# Reshaping a minibinder against a DUF5666 protein

The target is a DUF5666 domain-containing protein from Pseudomonadota, possibly one domain of it: MKRLSLAVIAAGVLTLPAWGHHSHGNYTMTEYVNLEGTVTELHWINPHIWIYLEVTDESGESAIWALEAAGASGLARQGITQDMVQAGDKISVRCHHLRDRSNGCLLGFLTPEGGEEREWD

The starting binder is a 71-residue minibinder: MRLTRAERQLARMRAGFRLFRRAARRIRREFPGDPAAQQEALNEFSQELARQGYPPPLQLYYDLLEAYDAQ

This is the structural model for those sequences.
Amino acid sequence: MKRLSLAVIAAGVLTLPAWGHHSHGNYTMTEYVNLEGTVTELHWINPHIWIYLEVTDESGESAIWALEAAGASGLARQGITQDMVQAGDKISVRCHHLRDRSNGCLLGFLTPEGGEEREWD
Amino acid sequence: MRLTRAERQLARMRAGFRLFRRAARRIRREFPGDPAAQQEALNEFSQELARQGYPPPLQLYYDLLEAYDAQ
């Protein structure tokens, strides 16, 4: 199993562009989508923070979205700290949806409820 | 059980990372001293997780592994 899988993976992995160099390539960078919801979990890490957002769609169904943003160090240099958005908070975001239409988005802008929009990428 | 859809999805995300982390440890043992082979095997595993419906993008699991799994 592993030997056959390695042969297939090796060809795909070794021929890909520099890994992580173009992580934005998996997102539809030509447009923003708007999401609104409640933060369920955050990871304040490098090289990207991750926010899990519970979003209710127009049919009334809720789903978890994973939002990728700048890293904790980069955000701190912009004056954005980890206590500014916490689990339970309601937020609005403008972000780039994954090309495969799964529930992942590259965060561009975030607006806390009752607050002002700021760039988080 | 009375979990909402969102709660079930969050549980799947957490379970997906646990599976990914366990796979990373196994792969390190299987390919000692060969980071290219380790990366290749782990990429395959992350894509398999995605195909099995463990959202979200593979970058999440790599970022979590780096941050929380001491190397």
């Amino acid at each position: 199993m592993k030997r056959l899988s390695l042969a297939v993976i090796a060809a795909g992995v070794l021929t890909l562009p520099a890994w992580g160099h173009h992580s934005h390539g998996n997102y539809t960078m030509t447009e923003y989508v708007n999401l609104e919801g409640t933060v369920t979990e955050l990871h304040w890490i490098n090289p990207h923070i991750w926010i899990y957002l519970e979003v209710t769609d127009e049919s009334g169904e809720s789903a978890i979205w994973a939002l990728e943003a700048a890293g904790a160090s980069g955000l701190a240099r912009q004056g954005i700290t980890q206590d500014m958005v916490q689990a339970g908070d309601k937020i609005s975001v403008r972000c780039h949806h994954l090309r495969d239409r799964s529930n992942g988005c590259l965060l561009g802008f975030l607006t806390p409820e009752g607050g002002e929009e700021r760039e988080w990428d | 059980m009375r979990l909402t859809r969102a709660e079930r999805q969050l549980a799947r995300m957490r379970a997906g990372f646990r599976l990914f982390r366990r796979a990373a440890r196994r792969i390190r043992r299987e390919f000692p001293g060969d980071p290219a082979a380790q990366q290749e095997a782990l990429n395959e595993f992350s894509q398999e997780l995605a195909r099995q419906g463990y959202p979200p993008p593979l970058q999440l699991y790599y970022d979590l592994l780096e941050a929380y799994d001491a190397q």

The site is a patch of strands bearing target H43, W50, Y52 and I64, bordered by acidic E41 and E61 and by loops holding I45, P47 and H48. The binder covers it mainly with helices 1 and 3. Below, residues belong to the binder unless marked as the target's.

All structures and all verdicts on binding come from computation, not measurement. Each design is compared with the parent sequence, the best one so far.

1. R14V with A67T scores far below the parent sequence. In helix 1, R14 forms a salt bridge with target E41, which valine cannot make. In helix 3, A67 rests against target I45, where threonine adds bulk and a hydroxyl. The design has no reliable pose, so explanations here and in similar cases are inferred from the parent's contacts.

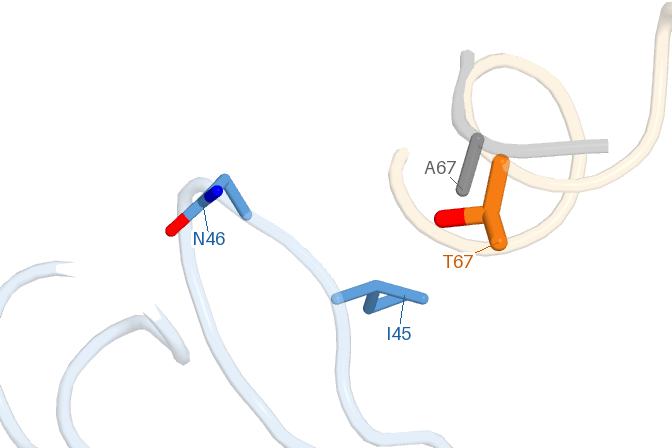
A67T laid onto the parent's pose near target I45 and N46, with the old side chain gray, the new one orange and target residues blue. Only one of the repeated predictions is pictured each time, with dashes for its possible hydrogen bonds; the text goes by what most predictions agree on, which may be fewer bonds.

2. E40N and L64A together are computed to be very unfavorable. E40 in helix 2 lies against target I9, and L64 in helix 3 against target H43. Alanine would leave much of the leucine's space empty, but the placement is uncertain and the lost charge at 40 may also matter.

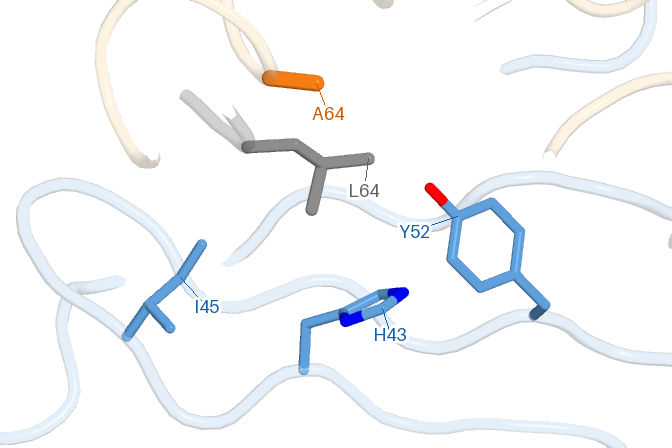
L64A near target H43, I45 and Y52.

3. The combination Q9E, E40S, A41M and A67V is strongly disfavored by the calculation. Q9 in helix 1 hydrogen-bonds to the backbone of target I64, and glutamate lacks its donor group. Serine shortens the reach toward target I9, and valine may crowd target I45. A41 has no consistent contact to lose.

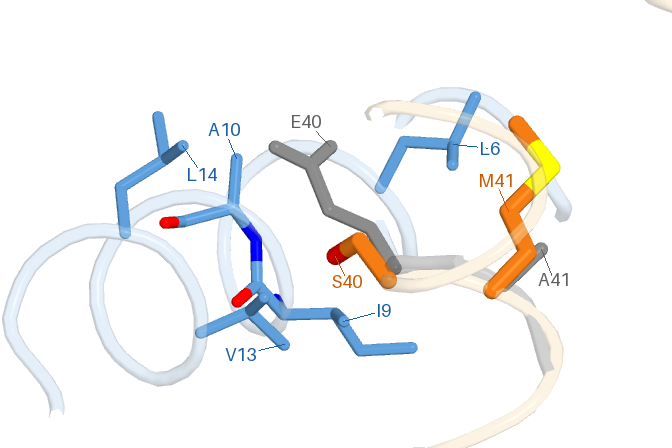
E40S and A41M laid onto the parent's pose near target L6, I9 and V13.

4. R26W, E30Y, Q39M and E44W are predicted to weaken binding. These positions in helices 1 and 2 are peripheral: E30 grazes target K2, Q39 grazes target W19, and the others make no lasting contact. The design cannot be placed reliably, and the old contacts do not explain the decline.

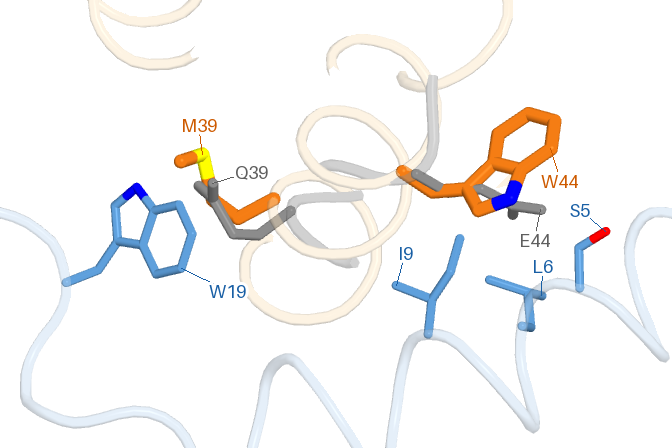
E44W and Q39M laid onto the parent's pose near target L6, I9 and W19.

5. With R5N, Y62I and L64T, the design scores far below the parent sequence. R5 in helix 1 pairs with target E61 and hydrogen-bonds to the backbone of target S62, a reach that short, neutral asparagine is unlikely to match. Threonine offers target H43 less nonpolar surface than leucine does. Y62 only brushes target W19.

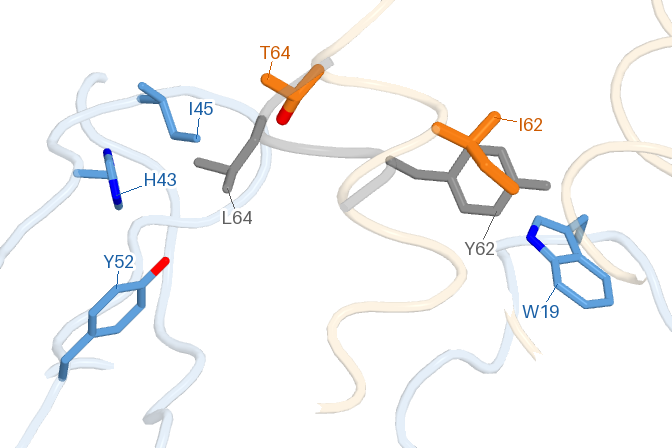
L64T and Y62I laid onto the parent's pose near target W19, H43 and I45.

6. R26W, L60F and D63E are predicted to weaken binding greatly. In helix 3, L60 nestles against target W50 and Y52, while D63 hydrogen-bonds to target H48 and W50. Both replacements keep the general chemistry but are larger, which suggests a tight fit here. R26W, away from the interface, cannot be judged separately.

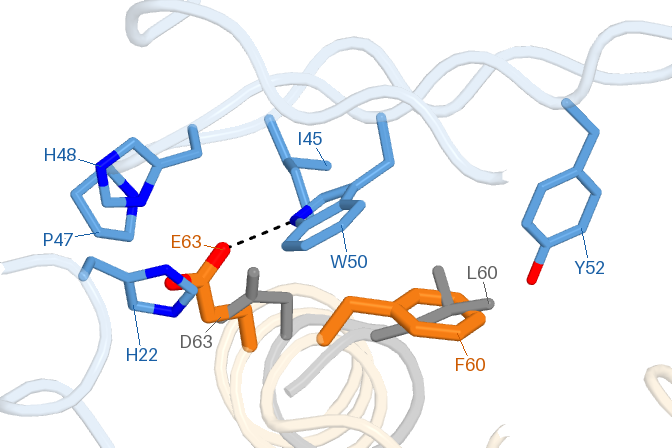
D63E and L60F near target H48, W50 and Y52.

7. The calculation disfavors Q9M, P56L and L58V. Methionine could keep Q9's nonpolar contact with target A63 and I64, but not its hydrogen bond to the backbone. That is a plausible cost, though no dependable pose confirms it. P56, in the loop before helix 3, only skims target A66 and N103, and L58 has no regular partner.

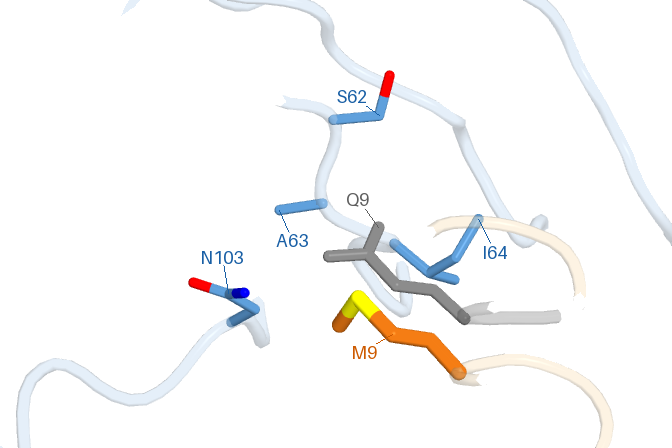
Q9M near target S62, A63 and I64.

8. Q39E with P57I is predicted to strengthen binding. In helix 2, E39 settles against target W19, which glutamine only grazed. In the loop, P57 touched target W50 and L98, whereas I57 contacts W50 alone. A branched hydrocarbon may suit that indole ring, but either change could account for the gain. Both enter the parent sequence.

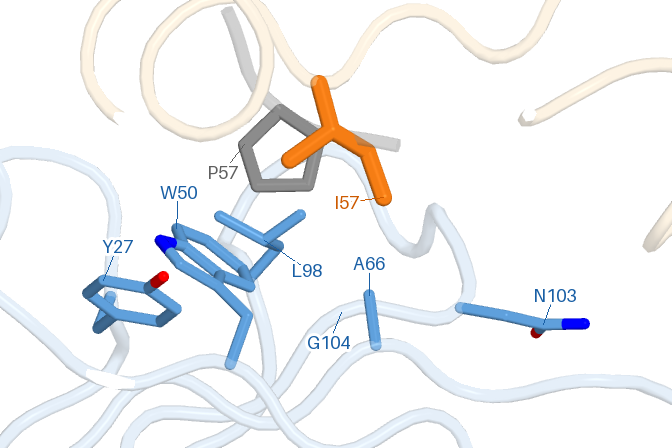
P57I near target W50, A66 and L98.

9. L10D, E44T and Q59M score far below the new parent sequence. L10 in helix 1 lies against target Y52, and aspartate would put a charge on that aromatic surface, probably at a high cost in lost hydration. Q59 in helix 3, which meets target H22 and W50, gives up its amide. E44 has no steady partner.

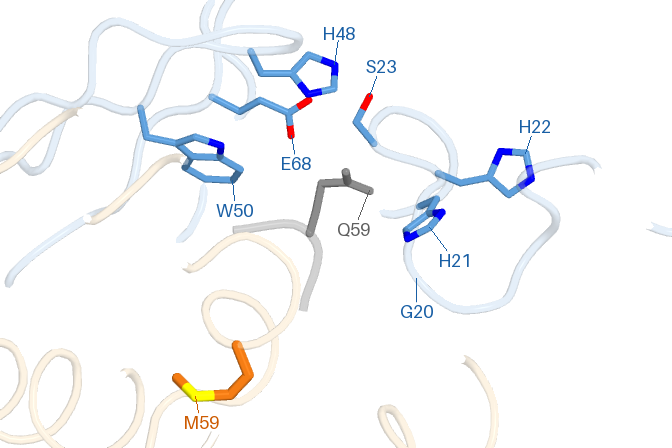
Q59M laid onto the parent's pose near target H22, H48 and W50.

10. Together, Q9M, R14Y, L60A and A67V are computed to be highly unfavorable. They remove the hydrogen bond to the backbone of target I64 and the salt bridge to target E41, shrink the side chain covering target W50 and Y52, and enlarge the one facing target I45. With no trustworthy pose, the effects cannot be separated.

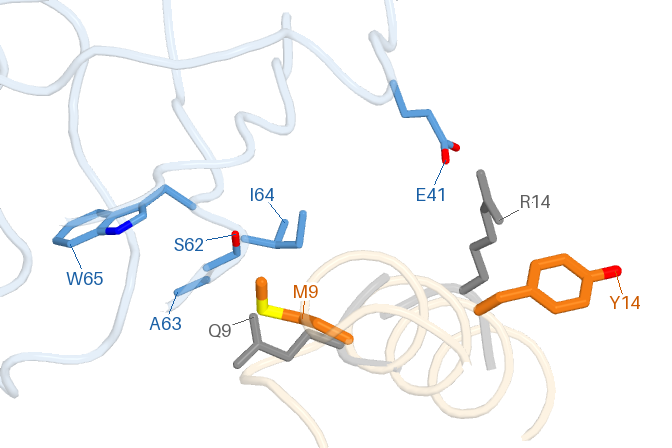
Q9M and R14Y laid onto the parent's pose near target E41, A63 and I64.

11. Q9S, P56I and Q59A score below the parent sequence. S9 loses the backbone hydrogen bond and hardly reaches target I64. A59 keeps target W50 but loses H22, and I56 drops proline's faint contacts with target D100 and S102. Elsewhere, Y62 shifts from target G20 to H22, and Y68 loses both its hydrogen bond and its packing with target H43. Shorter side chains seem to loosen the interface beyond their own positions.

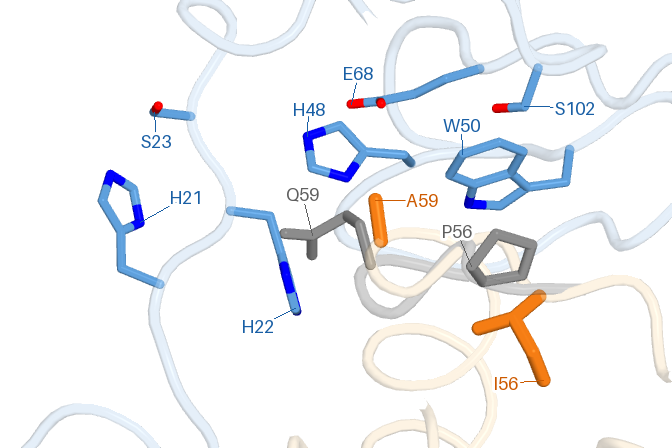
Q59A and P56I near target H22, W50 and S102.

12. The calculation heavily disfavors L10N, F31M, E44Q and L64Q. The leucines facing target Y52 and H43 both become polar amides, which likely cover those rings less well. F31, in a loop, and E44 have no persistent target contacts, although replacing F31 could affect the binder's own fold.

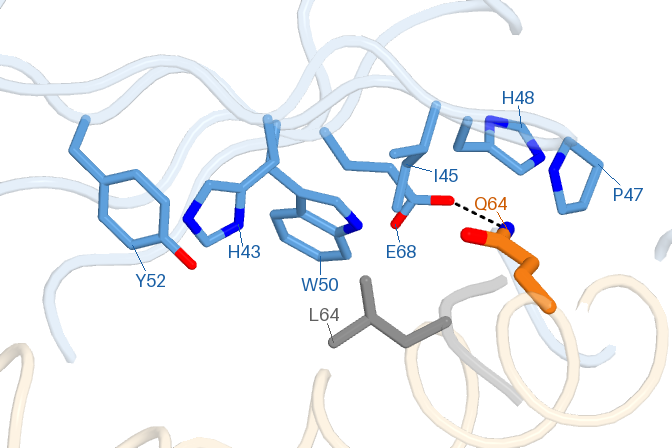
L64Q near target H43, I45 and Y52.

13. E39Q, L60K and D63N are predicted to weaken binding sharply. The first reverts the residue beside target W19, and the second brings a charge against target W50 and Y52. Asparagine would relieve D63's closeness to the like charge of target E68, but it also turns an acceptor oxygen into a donor group beside target H48 and W50. Any relief does not rescue this combination.

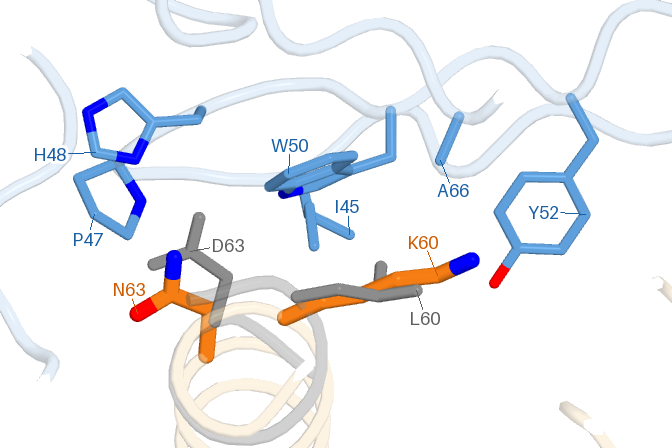
D63N and L60K laid onto the parent's pose near target H48, W50 and Y52.

14. R14H, P35E and E44R score above the parent sequence. H14 trades the salt bridge with target E41 for a hydrogen bond and close packing with the same residue, so arginine is not required there. In helix 2, E35 gains a contact with target P17, while position 44 still has none. No change is tested alone, and all three are carried forward.

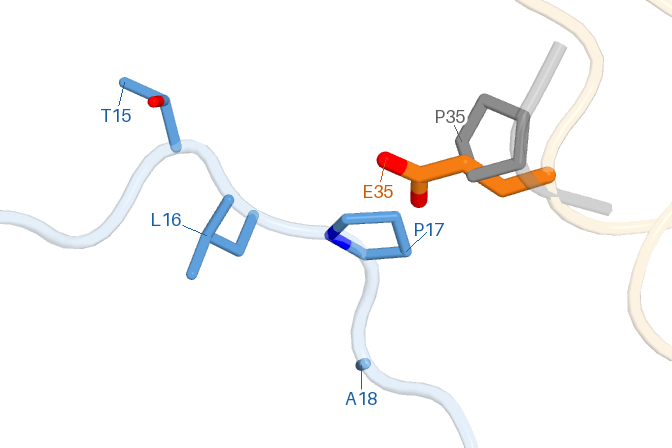
P35E near target L16, P17 and A18.

15. R5L, D63N, L64M and Y68I are computed to be very unfavorable. Leucine cannot pair with target E61, and asparagine alters the hydrogen bonding to target H48 and W50. Target H43 faces two changes: flexible methionine replaces L64, and isoleucine removes the ring and hydrogen bond of Y68, near the end of helix 3.

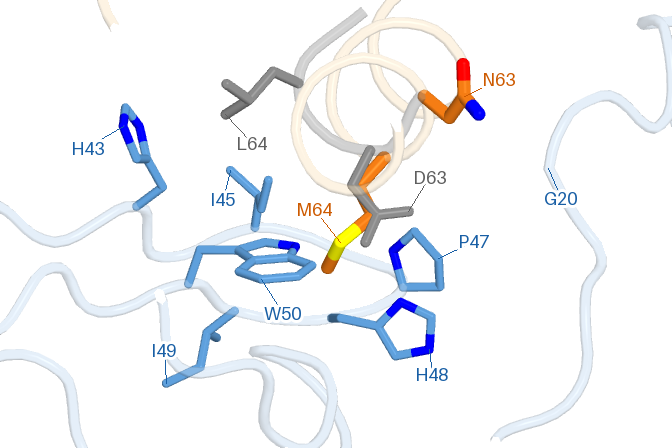
D63N and L64M laid onto the parent's pose near target H43, H48 and W50.

16. A design carrying R5V, R28N and D63S falls far below the parent sequence. Valine forfeits the salt bridge to target E61, and serine is probably too short to engage both target H48 and W50. R28 in helix 1 leans on target W19 in this parent, and asparagine would offer that ring less surface.

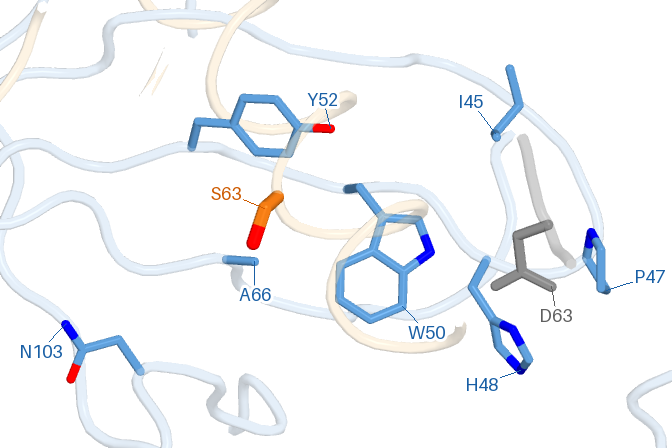
D63S laid onto the parent's pose near target P47, H48 and W50.

17. R5I, A24G and D63N are strongly disfavored by the calculation. Glycine removes the methyl group that touches target W19 and may destabilize helix 1. As in designs 15 and 16, R5 and D63 change together, so the shared decline does not reveal which matters more.

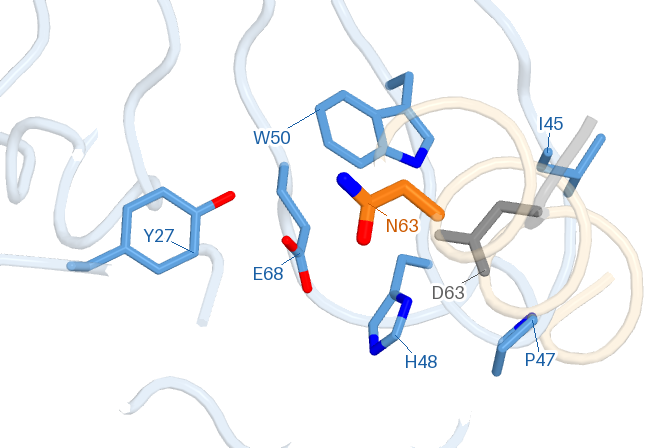
D63N laid onto the parent's pose near target H48, W50 and E68.

18. For Q9L, L60F, D63H and E66K, predicted binding is much weaker. Leucine cannot hydrogen-bond to the backbone of target I64, and two rings replace compact side chains beside target W50, where they may be crowded. E66 in helix 3 makes only glancing contact with target P47. Again, no clear pose emerges.

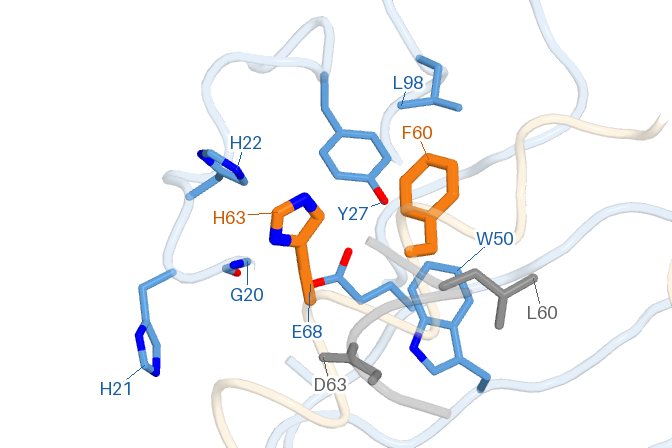
L60F and D63H near target H22, W50 and E68.

19. A15E, Q47E, P56V and Y61L are favored by the calculation. Positions 15, 47 and 61, one in each helix, have no steady target contact before or after, and V56 touches target S102 more lightly than proline did. Elsewhere, R5 regains its hydrogen bond to the backbone of target S62, while A6 loses contact with that residue. These small shifts do not clearly explain the gain. All four changes are kept.

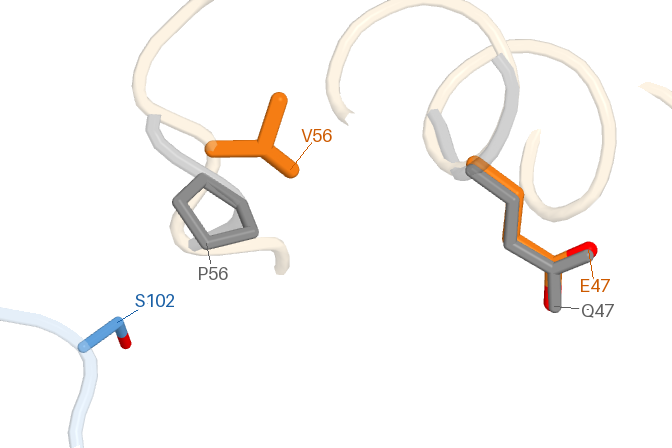
P56V and Q47E, with target S102.

Design 19 is the best overall, carrying R14H, A15E, P35E, Q39E, E44R, Q47E, P56V, P57I and Y61L. It scores far above the starting binder, and its interface is predicted with confidence.

Final sequence: MRLTRAERQLARMHEGFRLFRRAARRIRREFPGDEAAQEEALNRFSEELARQGYPVILQLLYDLLEAYDAQ

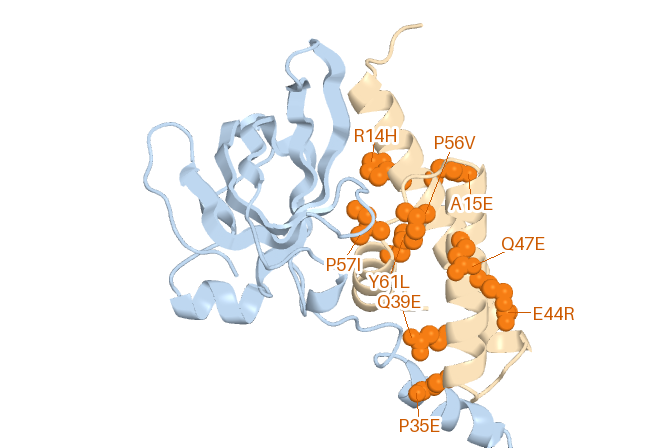
The final complex, with the target pale blue, the binder pale orange and side chains that differ from the start as orange spheres.

What does this target want from a binder? Since every design changes several residues, the answer rests on patterns. The predictions favor medium-sized nonpolar side chains over the target's aromatic patch: L10 and M13 on Y52, I57 on W50, L60 on both, and L64 on H43. Small residues sit at the edges, with A6 against target E54 and I64, and A67 against target I45.

They also favor polar groups of the right reach. D63 bonds to target H48 and W50, Q9 to the backbone of target I64, R5 to the backbone of target S62, Y68 to target H43, and H14 to target E41. Q59 spans target H22 and W50.

The calculations argue against putting polar or charged groups at 10, 60 or 64, resizing L60, enlarging A67, or replacing R5, Q9 or D63, even with close relatives. The predicted gains all leave that core intact and vary the rim, the loop before helix 3 and positions outside the interface.